Biochemist: The target is a phycobilisome protein from Cyanophyceae.

Target sequence: MFKQLTRLANEADGRFASPSELKFLKDYLETVETRMSAYSKVRDAETTITEKLGATLQSQSPYIFQKGKQDYSAVCQRDRQHVLRISATSMLFDDLDSLREGFLLWYRTIIKAFRDEKASQATYKVLPKIVNEHLTPEEAKLMQPALELDKSILGE

Starting minibinder: MDDDRAEEIMQKAVQSWDSDSPDLKELMIQIMDILMEKLEEKEKEMQEEKKKRGDDDDDEDDEDEKELDTLLKKIKRAKERFEAEDDQ

Predicted structure:
Amino acid sequence: MFKQLTRLANEADGRFASPSELKFLKDYLETVETRMSAYSKVRDAETTITEKLGATLQSQSPYIFQKGKQDYSAVCQRDRQHVLRISATSMLFDDLDSLREGFLLWYRTIIKAFRDEKASQATYKVLPKIVNEHLTPEEAKLMQPALELDKSILGE
Amino acid sequence: MDDDRAEEIMQKAVQSWDSDSPDLKELMIQIMDILMEKLEEKEKEMQEEKKKRGDDDDDEDDEDEKELDTLLKKIKRAKERFEAEDDQ
Repeated sequence: MFKQLTRLANEADGRFASPSELKFLKDYLETVETRMSAYSKVRDAETTITEKLGATLQSQSPYIFQKGKQDYSAVCQRDRQHVLRISATSMLFDDLDSLREGFLLWYRTIIKAFRDEKASQATYKVLPKIVNEHLTPEEAKLMQPALELDKSILGE
Repeated sequence: MDDDRAEEIMQKAVQSWDSDSPDLKELMIQIMDILMEKLEEKEKEMQEEKKKRGDDDDDEDDEDEKELDTLLKKIKRAKERFEAEDDQ
């Protein structure tokens, strides 16, 4: 949303924005109450969501959080909580550009450096299903862009 | 260039997610403030360009100006609603 708003301000060329150029703001304003409800539900359910996510992943791959004899389940849960948090905030702001460029592209380099690509792919494929269990269909629709971006960037 | 203010507010919100503040209403007030600021910058730029051209009565500019003003009023009303809920 905010990069589009900055473009609109900078590309004015001595004219006012047309109704079609302002439509994204009208659409955002109509969704504000639903975005606030979705944000509150995800925030309040964070621990439940991340615990179910961890359990689901371990049932699919019992050793997914182990490297040799070391157990990384606590570190992976903290990282999943952080991704969930910034994704819900990105939805509230309708700002996928900040999610992508401010976090996900950087975090992908960390996942690659630690060779966690398979665990990451499994995680962010499953995460939307679990989040959506806590949301109405309308709320889930608003979270979908951020959750699909997580899957697209972190699941590769 | 980028919109550093929106990214800064978003990062601060993430950092304070599990601590005291900001709450959801405060985040929405900050979002409304950013929207108002950017639209007011756009409106000011348009008024300056209109004044620079010396052409007062372009009907397309009047309708687009009205549309922008309507959006600013909606955003201001939304901000006022969030502020009133904090007083409860």

Structural biologist: All structures and effects here are computed predictions for the interface, not measurements.

Biochemist: The first step is R81->A, in binder helix 3. The arginine forms a salt bridge with target E33. What happens?

Structural biologist: Predicted affinity falls, and no reliable pose emerges. Alanine cannot pair with glutamate, so the lost bridge probably matters.

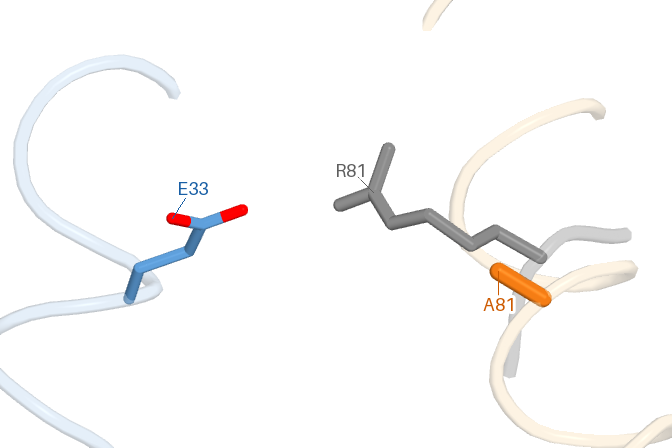
R81->A near target E33, with the old side chain gray, the new one orange and target residues blue. These views use one predicted model apiece and draw its polar contacts as dashes; the text counts only contacts that most of the models share.

Biochemist: And L24->I/I75->R? L24, in helix 2, rests against target M36, Y39 and L92; I75, in helix 3, meets target L29.

Structural biologist: Predicted affinity falls sharply, leaving the pose uncertain. Either altered branching or a charge against leucine could be responsible.

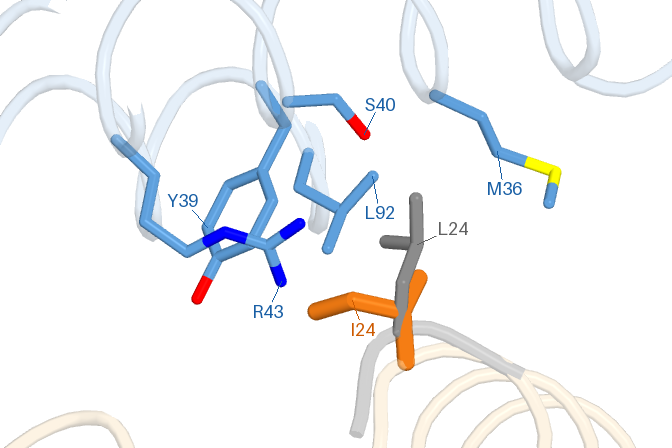
L24->I, overlaid on the baseline pose, with target M36, Y39 and L92.

Biochemist: What about L24->N alone, at that same patch?

Structural biologist: Again a large fall in predicted affinity, with no dependable pose. The small polar amide presumably cannot reproduce leucine's fit among those nonpolar groups.

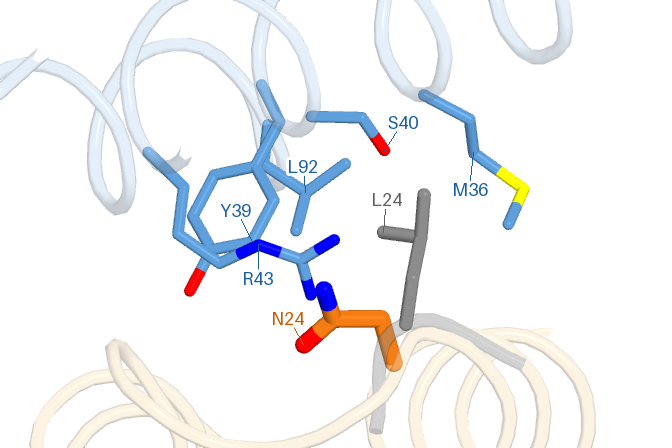
L24->N with target M36, Y39 and L92.

Biochemist: Next is E7->D/R81->K. E7, in helix 1, grazes target S98 and G102, while R81 pairs with target E33.

Structural biologist: Predicted affinity rises, making this the baseline. K81 keeps the bridge. D7 hydrogen-bonds to target S98, despite sitting near the like-charged target D95, and binder D3 and K38 gain hydrogen bonds to target T6. These bonds may help, but neither mutation can be credited alone.

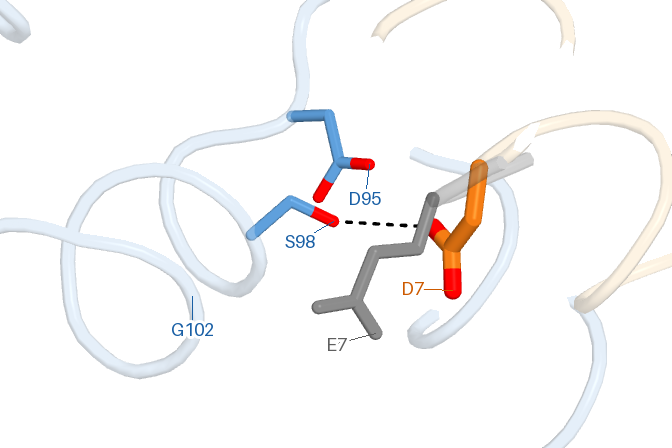
E7->D with target D95, S98 and G102.

Biochemist: How does M46->R fare? This helix 2 methionine lies along the target loop of G14, R15 and F16.

Structural biologist: Predicted affinity falls steeply, and placement becomes unreliable. Arginine may cover the phenylalanine poorly while bringing positive charge near target R15.

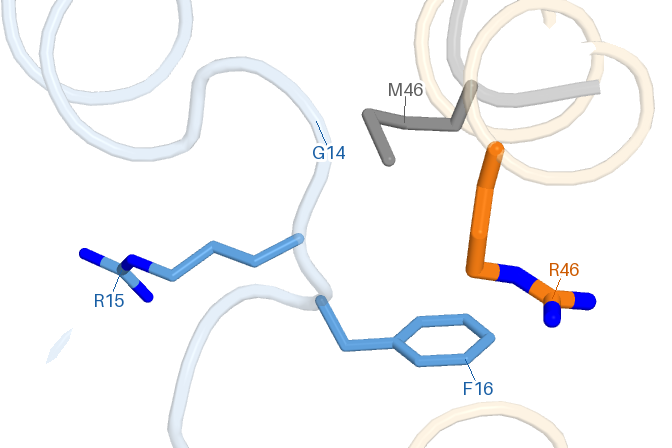
M46->R with target G14, R15 and F16.

Biochemist: V14->L changes a helix 1 valine that touches target I86 and T89.

Structural biologist: That brings a large fall in predicted affinity. Leucine reaches target R85 and I86 but leaves T89, and binder D3 and M10 also lose contacts. A longer side chain may displace the helix.

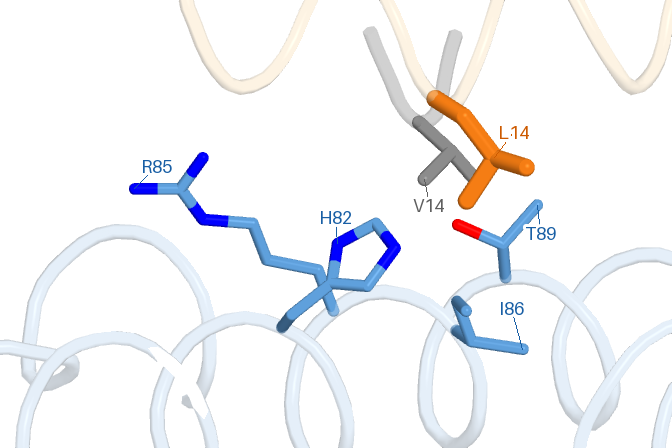
V14->L with target R85, I86 and T89.

Biochemist: And D3->E/S21->T? D3 hydrogen-bonds to target T6, and S21, in a loop, only brushes target R43.

Structural biologist: Predicted affinity is essentially unchanged, so the baseline stays. E3 keeps the bond and touches target K3, T21 makes no lasting contact, and binder K38 loses its bond to T6. Both positions seem peripheral.

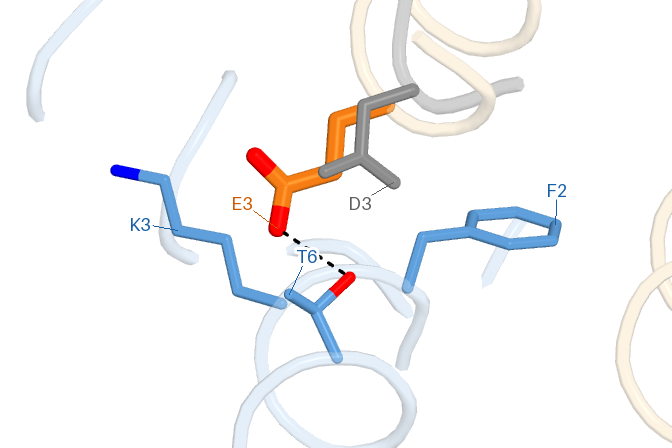
D3->E with target F2, K3 and T6.

Biochemist: Now D18->N/L24->M/M28->V. D18, in helix 1, pairs with target R85 but lies near the acidic E46. L24 occupies its nonpolar patch, and M28 contacts target V32, M36 and L92.

Structural biologist: Predicted affinity falls a long way, without a trustworthy pose. Neutralizing D18 would remove a bridge, and the others reshape neighboring hydrophobic contacts; their shares are unclear.

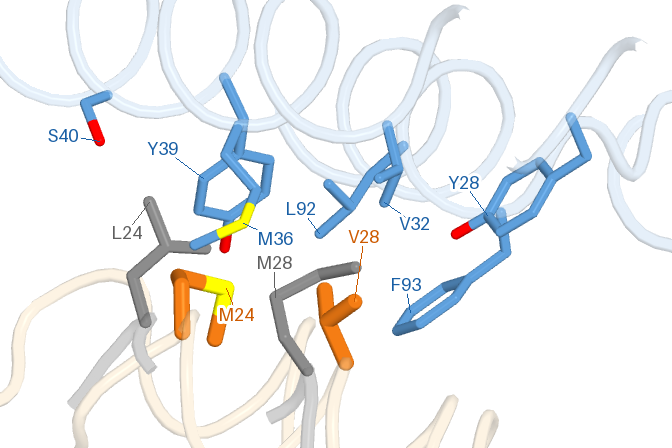
M28->V/L24->M with target V32, M36, Y39 and L92.

Biochemist: What of K38->D/L71->S? K38, in helix 2, touches target F2 and L5 and hydrogen-bonds to T6. L71, in helix 3, leans on target L22 and K26.

Structural biologist: No convincing pose forms, and predicted affinity falls heavily. Both replacements are short and polar, so either could leave nonpolar target surface uncovered.

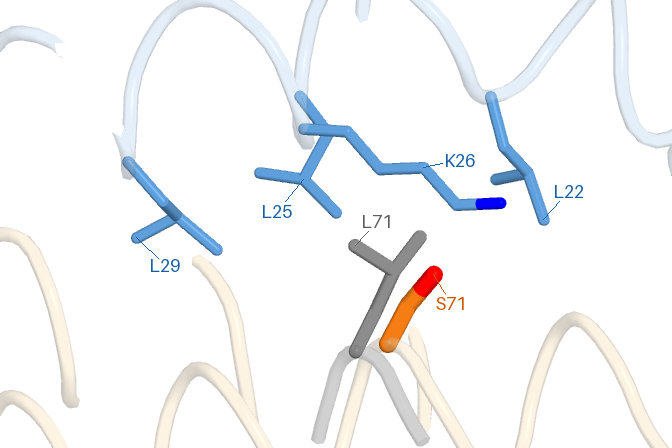
L71->S with target L22, L25 and K26.

Biochemist: Then W17->Q/E65->L. W17, in helix 1, nestles among target Y39, V42, R43, E46, R85 and A88, hydrogen-bonding to E46. E65, in helix 3, touches target F16.

Structural biologist: The fall in predicted affinity is large, and the pose is unresolved. I suspect the loss of tryptophan's broad ring, though this step doesn't isolate it.

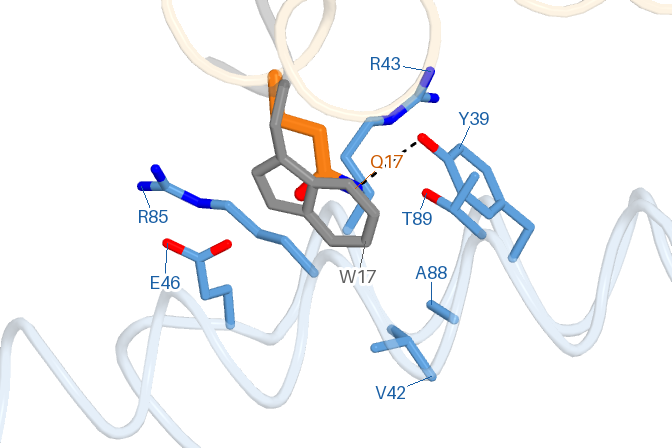
W17->Q with target Y39, V42, R43, E46, R85 and A88.

Biochemist: What does L27->K do? This helix 2 leucine contacts target L92.

Structural biologist: Predicted affinity falls sharply, with no firm placement. Burying a charge beside that leucine is probably costly.

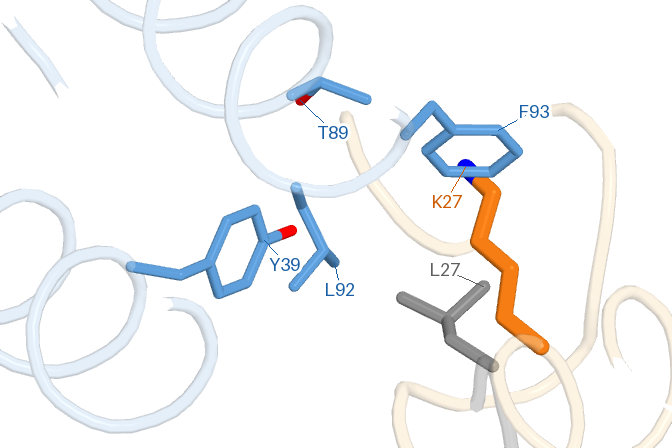
L27->K, overlaid on the baseline pose, with target Y39, L92 and F93.

Biochemist: And L24->M by itself, against target M36, Y39 and L92?

Structural biologist: Even this conservative mutation makes predicted affinity fall greatly and leaves the pose in doubt. Taken with the other replacements here, it suggests that leucine's shape matters as well as its hydrophobicity.

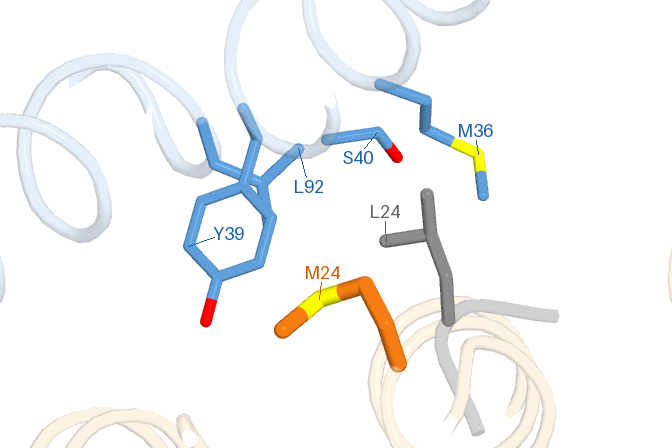
L24->M with target M36, Y39 and L92.

Biochemist: I9->F alters a helix 1 residue resting on target F93.

Structural biologist: Predicted affinity falls substantially. The new ring hardly reaches F93. Binder A13 and L35 gain contacts, but D3 and D7 lose their hydrogen bonds to the target, suggesting the extra bulk shifts helix 1.

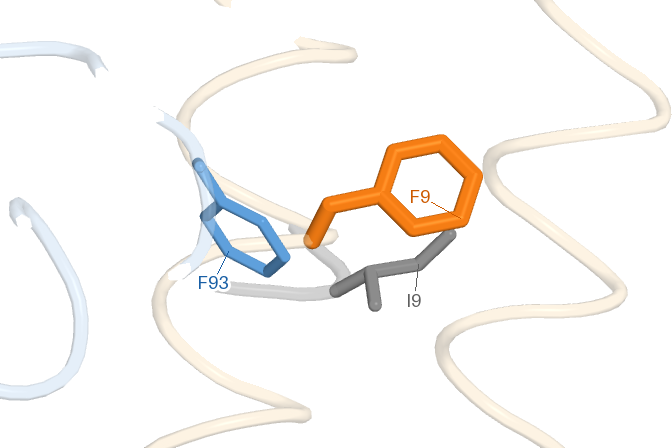
I9->F with target F93.

Biochemist: How about its neighbor, M10->R? The methionine lies against target T89, S90, F93 and S98.

Structural biologist: Here predicted affinity rises, and the mutation joins the baseline. Arginine still touches T89, F93 and S98, while forming a salt bridge with target D95 and a hydrogen bond to S98. Binder D7 loses its own bond to S98 but no longer crowds D95. A long side chain with a positive tip seems to suit this nonpolar patch with an acidic edge.

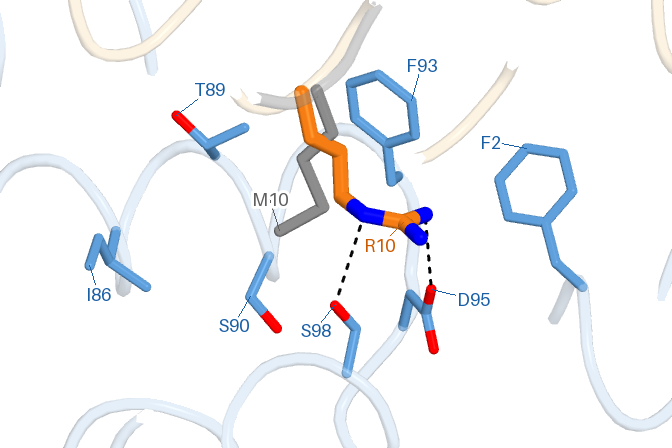
M10->R with target T89, F93, D95 and S98.

Biochemist: Next comes A6->V/V14->K/P22->Q. A6, in helix 1, touches target F2; V14 contacts target R85, I86 and T89; and P22, in a loop, skims target R43.

Structural biologist: Predicted affinity takes a large fall. V6 still meets F2, Q22 has no stable contact, and K14 only grazes R85. That fits position 14 disliking longer side chains, perhaps worsened by charge repulsion, but the other mutations may contribute.

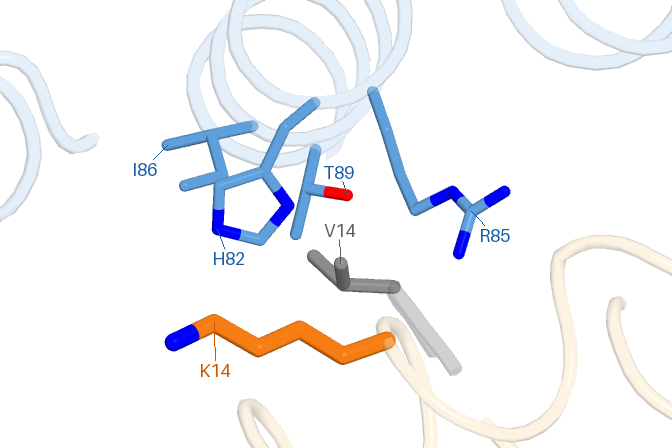
V14->K with target R85, I86 and T89.

Biochemist: And I34->L/L35->Y/I75->L? In helix 2, I34 touches target F2, and L35 meets target M1, L25 and Y28. I75 rests on target L29.

Structural biologist: Predicted affinity falls far below the baseline, with no credible pose. Tyrosine might overfill its site, but the contacts don't identify a cause.

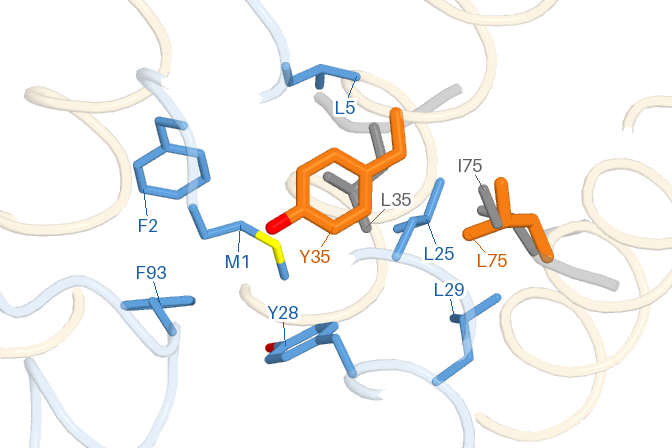
L35->Y/I75->L with target M1, L25, Y28 and L29.

Biochemist: What about D3->A/K38->V/D64->Y? D3 hydrogen-bonds to target T6, K38 now touches target L5, and D64, in helix 3, lies against target F16.

Structural biologist: Predicted affinity rises, so these are carried forward. A3 makes no steady contact, but V38 sits against target L5, L8 and A9, and Y64 covers target A17, S18 and L22. Replacing charges with better nonpolar coverage plausibly helps, although no mutation is isolated.

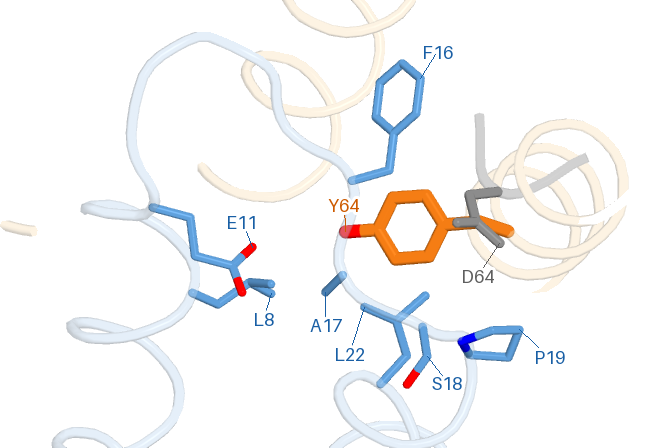
D64->Y with target F16, A17, S18 and L22.

Biochemist: Which design is best overall?

Structural biologist: That one, carrying D3->A/E7->D/M10->R/K38->V/D64->Y/R81->K. Its predicted affinity is far above the start, and its interface is confidently modelled.

Final sequence: MDADRADEIRQKAVQSWDSDSPDLKELMIQIMDILMEVLEEKEKEMQEEKKKRGDDDDDEDDEYEKELDTLLKKIKRAKEKFEAEDDQ

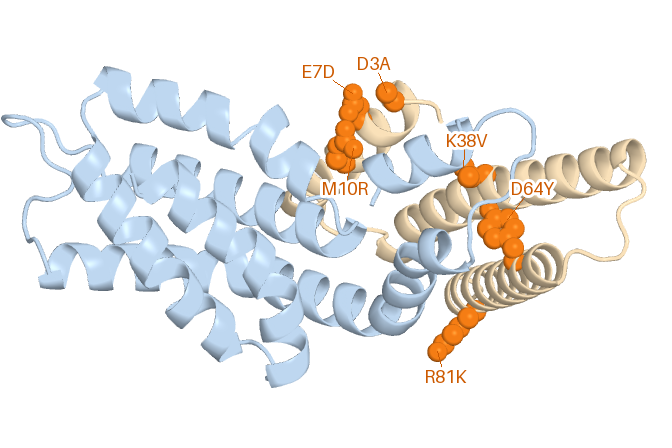
The final complex, with the target pale blue, the binder pale orange and mutated side chains as orange spheres.

Biochemist: So what does this target want from a binder?

Structural biologist: The predictions favor a closely fitted hydrophobic core: binder L24 against target M36, Y39 and L92, I9 against target F93, and compact V14 against target I86 and T89. They also favor nonpolar side chains at binder 27 and at 46, the latter beside target F16. Binder W17, M28, L35, L71 and I75 look worth keeping, though they change only in combinations.

Around that core, the predictions favor arginine at binder 10 for target D95, and a positive residue at 81 for target E33. Valine at 38 and tyrosine at 64 appear useful, on shared evidence. Avoid enlarging binder 9 or 14, replacing L24 even conservatively, or putting charge into nonpolar contacts without an opposite charge to meet it.